# Mutating a minibinder against the Leptospira ferric uptake regulator

The target is the ferric uptake regulator from Leptospira.

Target sequence: MESKKTVLRNTKQKGEILKVLEMAKGPLSIKEIYELSRKNLDNLGIATVYRAVNHLMETGTIHEIHLPGESSRFEASRHHHHHFHCKQCDRVYDIEICPIPLDKSPKGFTVDTHEIILYGTCSDCNSKAR

Starting binder: MLEEFEFEFRGARIRVSLAIDEDEDPEAVLEIEVERRGRFYRRLFSFPVEGDRRELFRRFGRALRRFLRDFFR

Structure prediction before any mutation:
Amino acid sequence: MESKKTVLRNTKQKGEILKVLEMAKGPLSIKEIYELSRKNLDNLGIATVYRAVNHLMETGTIHEIHLPGESSRFEASRHHHHHFHCKQCDRVYDIEICPIPLDKSPKGFTVDTHEIILYGTCSDCNSKAR
Amino acid sequence: MLEEFEFEFRGARIRVSLAIDEDEDPEAVLEIEVERRGRFYRRLFSFPVEGDRRELFRRFGRALRRFLRDFFR
């Protein structure tokens, strides 16, 4: 059983981590969550971030994004959207527009959901290449 | 403290993260990620920070071996 002081600190830590994820432009790794969250939290430990993220996952407050061959990234649960992975800078961007028409279900199948990850070069990296 | 390593086991990619906090609320965690046949699995284990570091890593090792045995049975 956790003490009242520990429960209040854990709630503050989870709140800050969620704020970081809500303000992010795309899904974040544990290391990114830690570095961003420690800017506003004294003595935030990395094990604490792992535990807090796991708890937020269990409650459905955040969800996990899997990129093949990559460590997990996380984002706040929200409306359906997709992702763009820049191969040059390794950043993952949210895509708010679905690039696949929803009326293209295979014959005889019912599509409940889909996930799309696009790979390429982001606008920032393209600008730097010029 | 954070230690990370990755290896293949029985056709799956295993990524392991060992994190230890020694601050006001000491805590140790082992996170295991498994990527197998395009599917992703994740499990987290928590441990108290008690005794010396060697015993803590022994507990990590036992938990990891048990997880892999059960996952791939």

Nothing here is measured in a lab: every structure is predicted, and every effect is judged from the computed interface.

## Step 1: E31I

E31I is expected to reduce affinity relative to the starting design. On the binder's third strand, isoleucine lies against target Y50 as the glutamate does, but binder L2 and S17 lose their hold on that tyrosine, including the S17 hydrogen bond. The branched side chain may disturb how its neighbours fit around the ring.

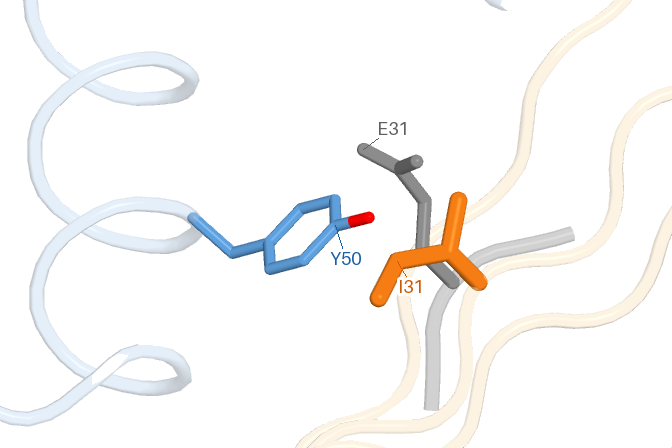
E31I beside target Y50, with the old side chain in gray, the new one in orange and the target in blue. Throughout, dashed lines are the polar contacts of just the one model drawn; the text goes by what most predictions agree on, which may be fewer bonds.

## Step 2: R42E

With R42E, predicted affinity drops sharply. The arginine, on strand 4, hydrogen-bonds to target N54, pairs with E64 and leans on F74, whereas the mutant cannot be placed reliably. A negative charge facing target E64 is probably repelled.

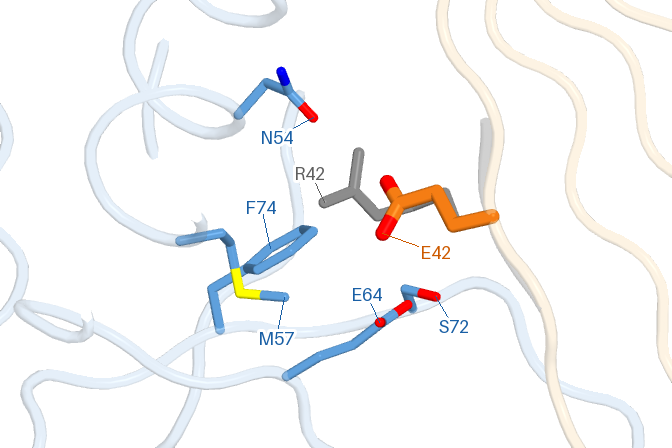
R42E, superposed on the earlier pose, near target N54, E64 and F74.

## Step 3: M1D + L44N

Together, M1D and L44N are expected to reduce affinity. Binder residue 1 only grazes target I46 either way. On strand 4, L44 covers target Y50 and N54, while asparagine offers just a hydrogen bond to N54. Binder L2 and S17 also let go of Y50. Poorer cover of the tyrosine may outweigh the contacts gained elsewhere, though the two mutations cannot be separated.

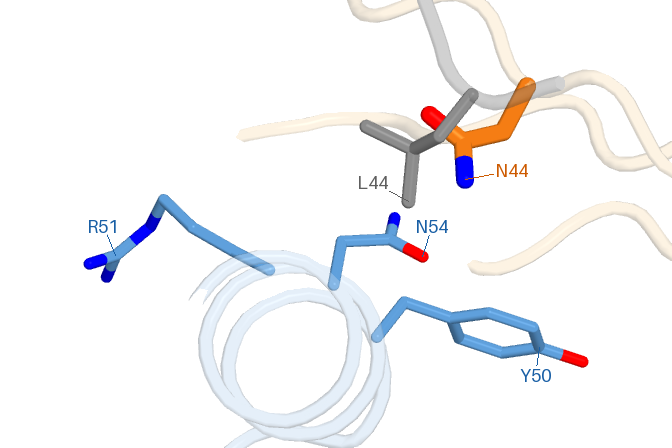
L44N with target Y50, R51 and N54.

## Step 4: E31P + F40I

E31P + F40I lowers the predicted affinity. Both binder positions keep their partners, target Y50 and H66 respectively, but binder L2 and S17 lose packing against Y50, as does R15 against target S71. Proline lacks a backbone NH and could distort strand 3, although the smaller residue at 40 may contribute.

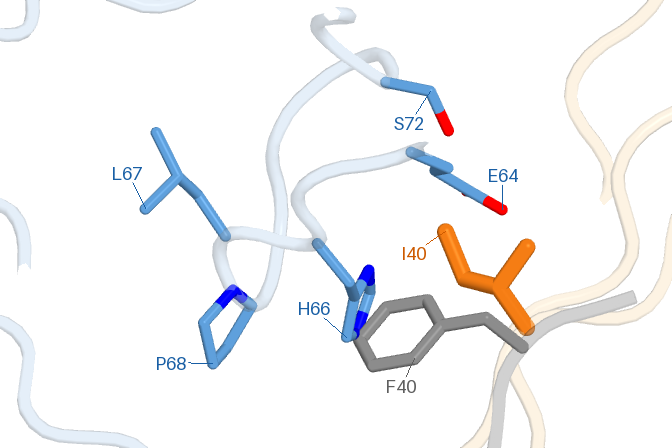
F40I near target H66, L67 and P68.

## Step 5: E33S + F40R

A large reduction in affinity is expected from E33S + F40R. Binder E33 only brushes target S71 and S72, and F40 rests against target H66; with both changed, no dependable complex emerges. Trading that aromatic ring for a flexible, charged side chain is a plausible cause, but it is not tested alone.

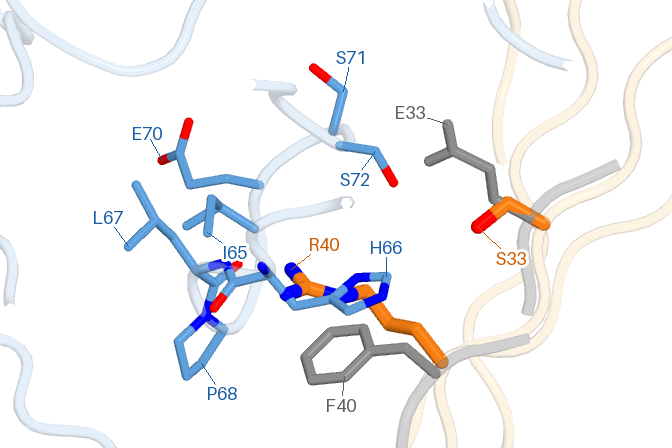
F40R and E33S, overlaid on the earlier pose, near target H66, P68, S71 and S72.

## Step 6: E4D + D21T

E4D + D21T is expected to reduce affinity greatly, and the binder's placement becomes uncertain. Binder D21, on strand 2, hydrogen-bonds to the backbone of target I46, A47 and T48 and to the T48 side chain. This looks like a carboxylate capping the exposed NH groups at the start of a helix, which threonine would mimic poorly. Shortening binder E4 may also cost its salt bridge to target K31.

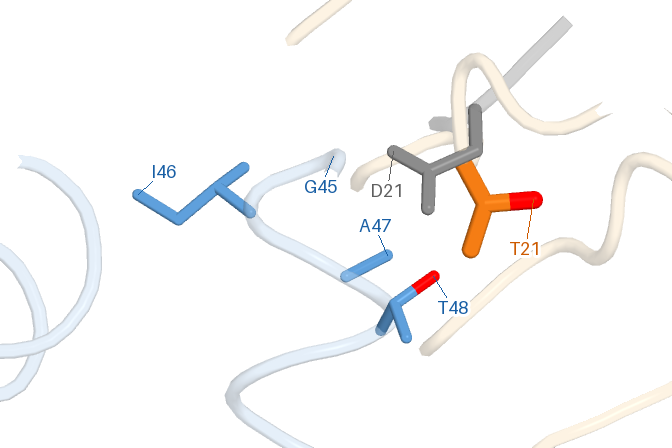
D21T beside target G45, I46, A47 and T48.

## Step 7: A19W

A19W brings a steep fall in predicted affinity. The alanine, on strand 2, nestles against target I46, A47 and Y50, and with tryptophan there is no convincing binding mode. The sheet probably lies too close to the target helix here to admit an indole.

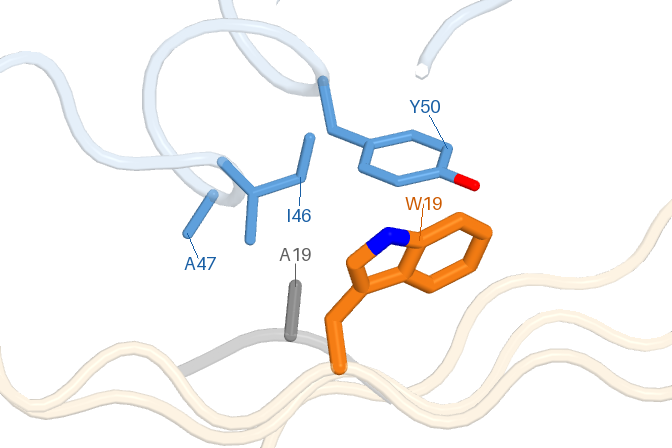
A19W with target I46, A47 and Y50.

## Step 8: L2E

L2E is expected to leave affinity about the same, and is not kept. On strand 1, glutamate preserves the leucine's contacts with target I46 and Y50 and adds a hydrogen bond to Y50. Meanwhile binder E4 loses its salt bridge to target K31, and binder E35 its bond to the target G69 backbone, so gain and loss may cancel.

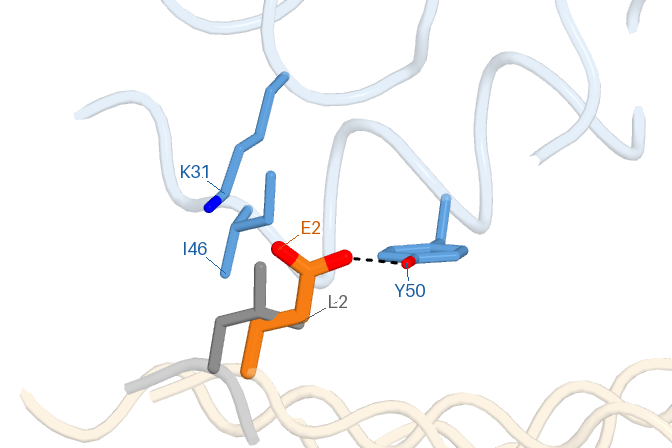
L2E among target K31, I46 and Y50.

## Step 9: E33H

Predicted affinity is essentially unchanged by E33H. On strand 3, the glutamate skims target S71 and S72, and the histidine is just as marginal against E64 and S72. Binder L2 loses target I46 and binder R42 its salt bridge to target E64, at no evident cost. The starting sequence remains the best design so far.

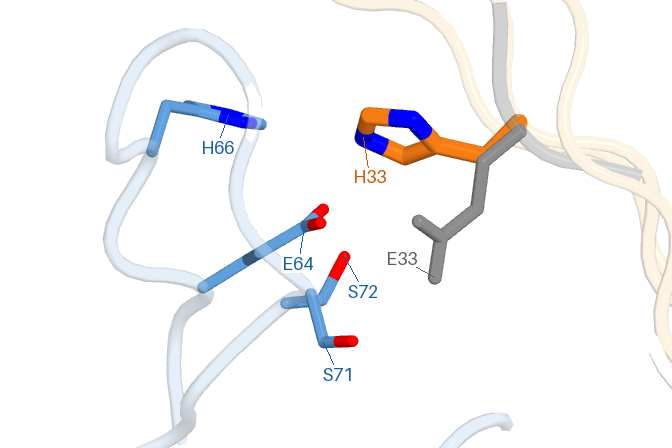
E33H near target E64, H66, S71 and S72.

## Step 10: E27I

E27I is expected to enhance affinity and gives the best design so far. This strand 3 position gives up its salt bridge to target R51, but isoleucine still lies along the arginine and now reaches target A47, while binder A19 loses target I46. Nonpolar contact with the helix seems worth more here than an ion pair that must compete with water.

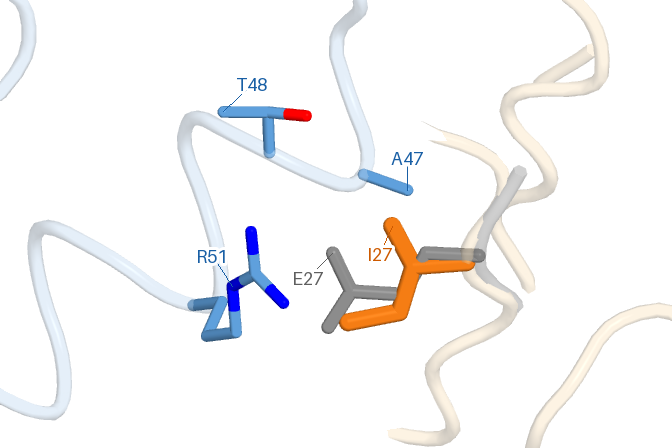
E27I with target A47, T48 and R51.

## Step 11: D25E + R42S

Added to the E27I design, D25E + R42S is expected to reduce affinity severely. Binder D25, in a loop, forms a salt bridge with target R9, and binder R42 bonds to target N54 and E64; the double mutant has no trustworthy placement. The longer acid may misalign the loop, the serine may leave strand 4 short of contact, or both.

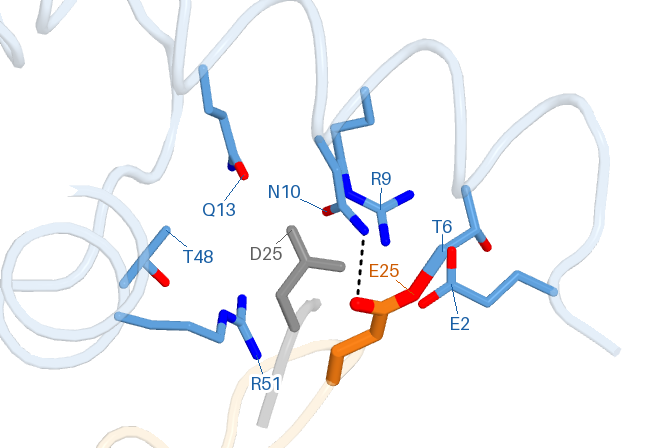
D25E near target R9, Q13 and T48.

## Step 12: L2M + I20V

Affinity is predicted to fall with L2M + I20V. Methionine keeps the contacts with target I46 and Y50 and adds K31, while binder residue 20 stays at the fringe of target A47. The contacts do not explain the loss.

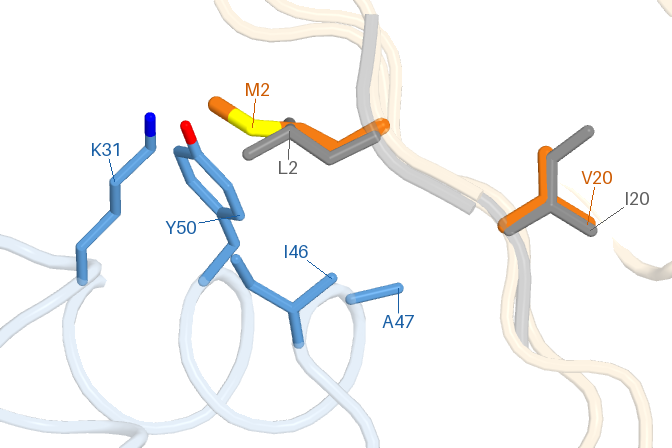
L2M and I20V with target K31, I46, A47 and Y50.

## Step 13: D21A + F40Y

The pair D21A + F40Y is expected to reduce affinity by a wide margin, leaving no well-defined complex. Alanine cannot reproduce the aspartate's hydrogen bonds to target I46, A47 and T48. That seems a likelier cause than adding a hydroxyl to binder F40, beside target H66 and P68, but neither change is isolated.

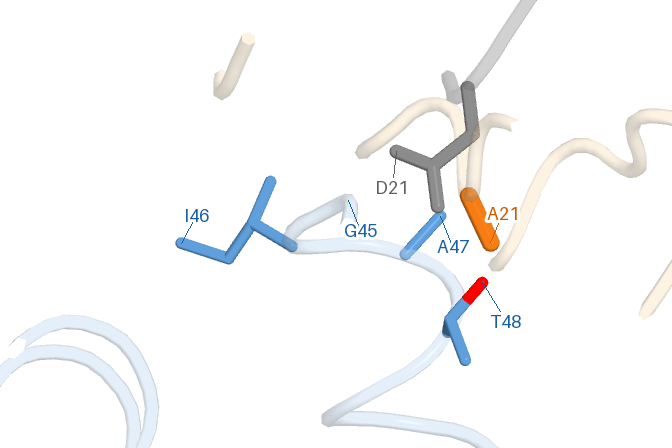
D21A, superposed on the earlier pose, with target G45, I46, A47 and T48.

## Step 14: D25T + E35A

D25T + E35A causes a large predicted loss of affinity, and the binder cannot be positioned with confidence. The acids removed are binder D25, which pairs with target R9, and binder E35, which hydrogen-bonds to the target G69 backbone. Either could matter, though both variants that alter D25 fare very poorly.

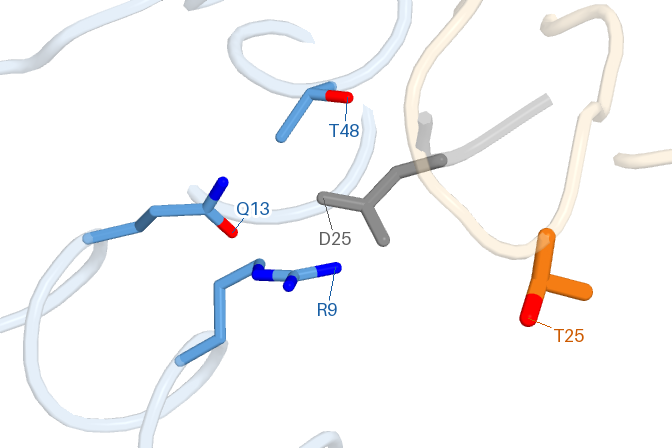
D25T, overlaid on the earlier pose, with target R9, Q13 and T48.

## Step 15: M1F + I27E

M1F + I27E is expected to reduce affinity. Restoring the glutamate recovers the salt bridge to target R51 but gives up A47, and binder F40 loses target P68. Phenylalanine at binder position 1 hardly reaches target I46. The result agrees with step 10, and I27 stays.

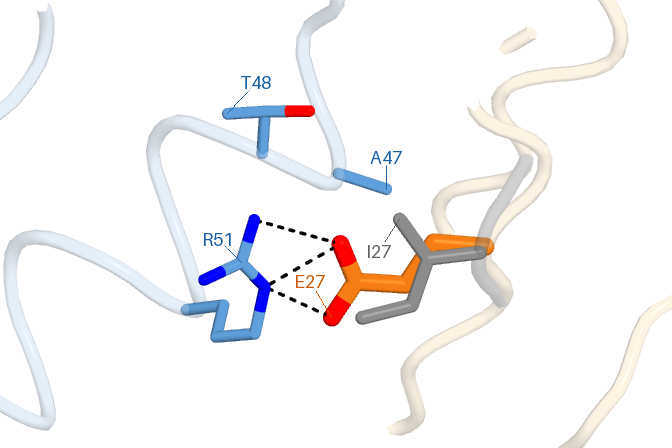
I27E beside target A47, T48 and R51.

## Step 16: E31F + R42S

Combining E31F with R42S is expected to enhance affinity, and both are carried forward alongside E27I. Binder F31 sets an aromatic ring against target Y50, while S42 replaces the arginine's links to target N54 and E64 with a hydrogen bond to E64. Binder E33 gains a bond to the target S72 backbone, and binder L2 loses Y50.

R42S is also present in step 11, so the loss there may come from D25E, or serine may work only with F31 nearby. Neither mutation here can be credited alone.

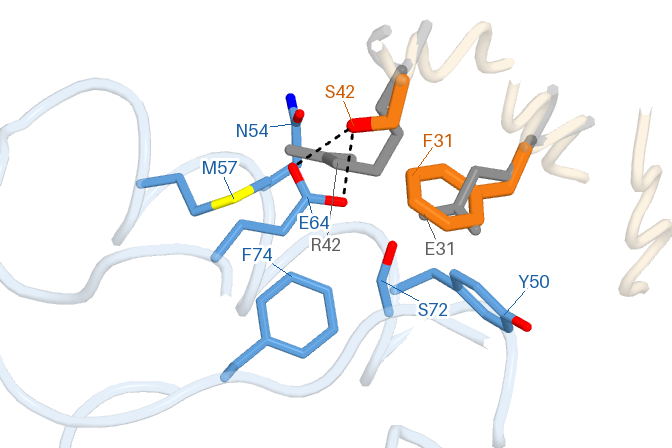
R42S and E31F with target Y50, N54, E64 and S72.

## Step 17: L18M + P26R

Predicted affinity rises with L18M + P26R, making this the best design so far. Neither binder position, on strand 2 and in the following loop, has a lasting target contact before or after. Yet binder D25 gains a hydrogen bond to target Q13 and contact with T48, and binder F31 reaches target S72, while binder S17 and A19 lose packing against target Y50. The effect is presumably indirect, perhaps because the loop settles differently without proline.

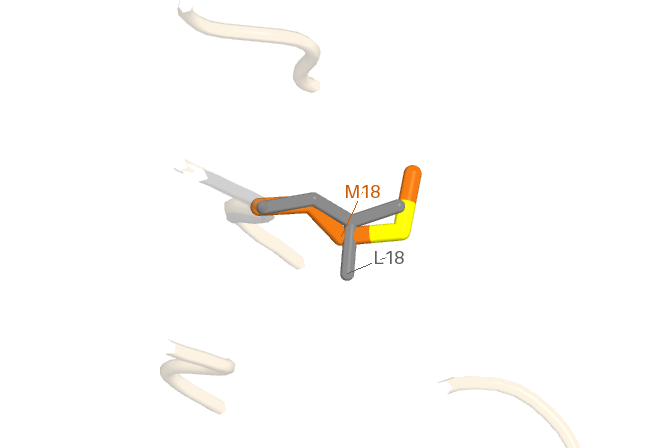
L18M, with no target residue close enough to draw.

## Step 18: S17Y + D21F

S17Y + D21F is expected to reduce affinity drastically, and no credible binding mode remains. Binder S17 hydrogen-bonds to target Y50, and binder D21 caps the target helix at I46 to T48. Phenylalanine cannot form that cap, and either ring may crowd this closely fitted stretch of strand 2.

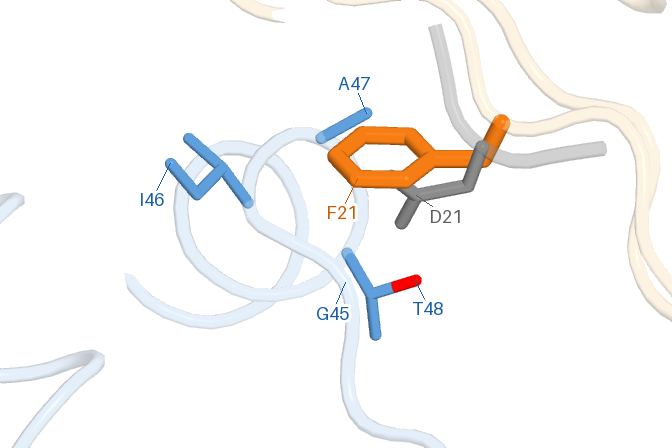
D21F, superposed on the earlier pose, beside target G45, I46, A47 and T48.

## Step 19: V29W

V29W cuts the predicted affinity heavily and is not kept. On strand 3, valine sits against target A47 and Y50; tryptophan also reaches R51 and N54 and hydrogen-bonds to the A47 backbone. Despite further gains nearby, binder S17 loses its bond to target Y50, and binder D25 loses its bond to target Q13 and its packing against R9. The bulky ring probably shifts the binder away from a better fit.

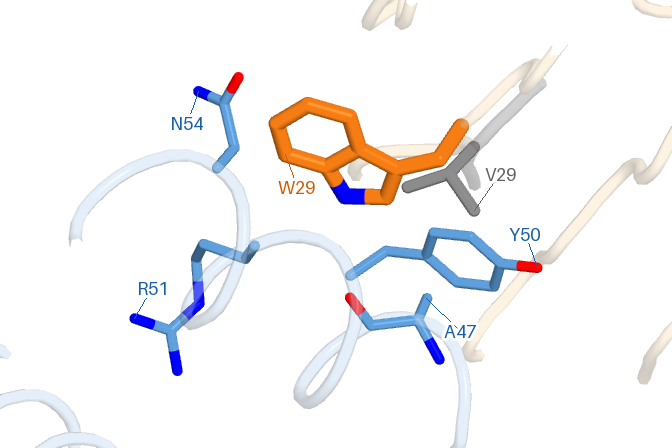
V29W among target A47, Y50, R51 and N54.

## The final design

The best design overall comes from step 17 and carries L18M + P26R + E27I + E31F + R42S. Its interface is modelled with confidence, and its expected affinity is much higher than that of the starting design.

Final binder: MLEEFEFEFRGARIRVSMAIDEDEDRIAVLFIEVERRGRFYSRLFSFPVEGDRRELFRRFGRALRRFLRDFFR

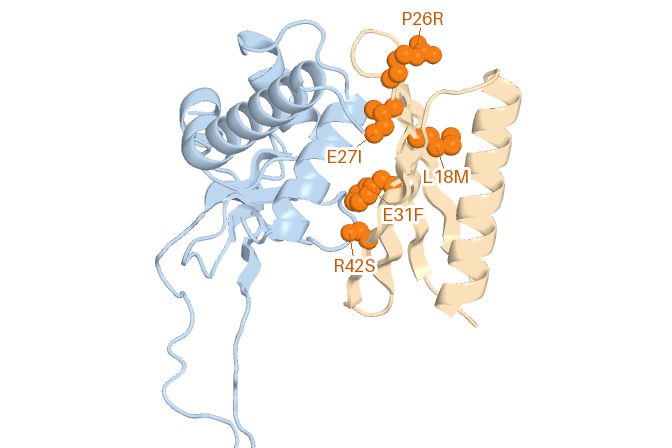
The final complex, with the target in pale blue, the binder in pale orange and the mutated side chains as orange spheres.

## What this target wants from a binder

The predictions favor a sheet fitted closely against the target helix running from I46 to N54. Binder D21 caps that helix, and every variant replacing it fares very poorly, though each carries a second mutation. Along the helix, the favored binder residues are a small A19, a compact V29, nonpolar I27 and L44, and S17 hydrogen-bonded to target Y50. An aromatic F31 beside that tyrosine is favored together with S42, which bonds to target E64.

Around this core, the predictions favor keeping the binder's acids: E24 and D25 at target R9, E4 at target K31, and E35 at the target G69 backbone. Binder R15 also holds the backbone of that target loop, and an aromatic F40 covers target H66 to P68. Binder M18 and R26 help as a pair without steady contact of their own.

They argue against tryptophan at binder position 19 or 29, a negative charge at 42 and isoleucine at 31, and probably against proline in strand 3 or replacing D25. Extra contacts alone do not raise predicted affinity, particularly when they come at the expense of the fit around target Y50.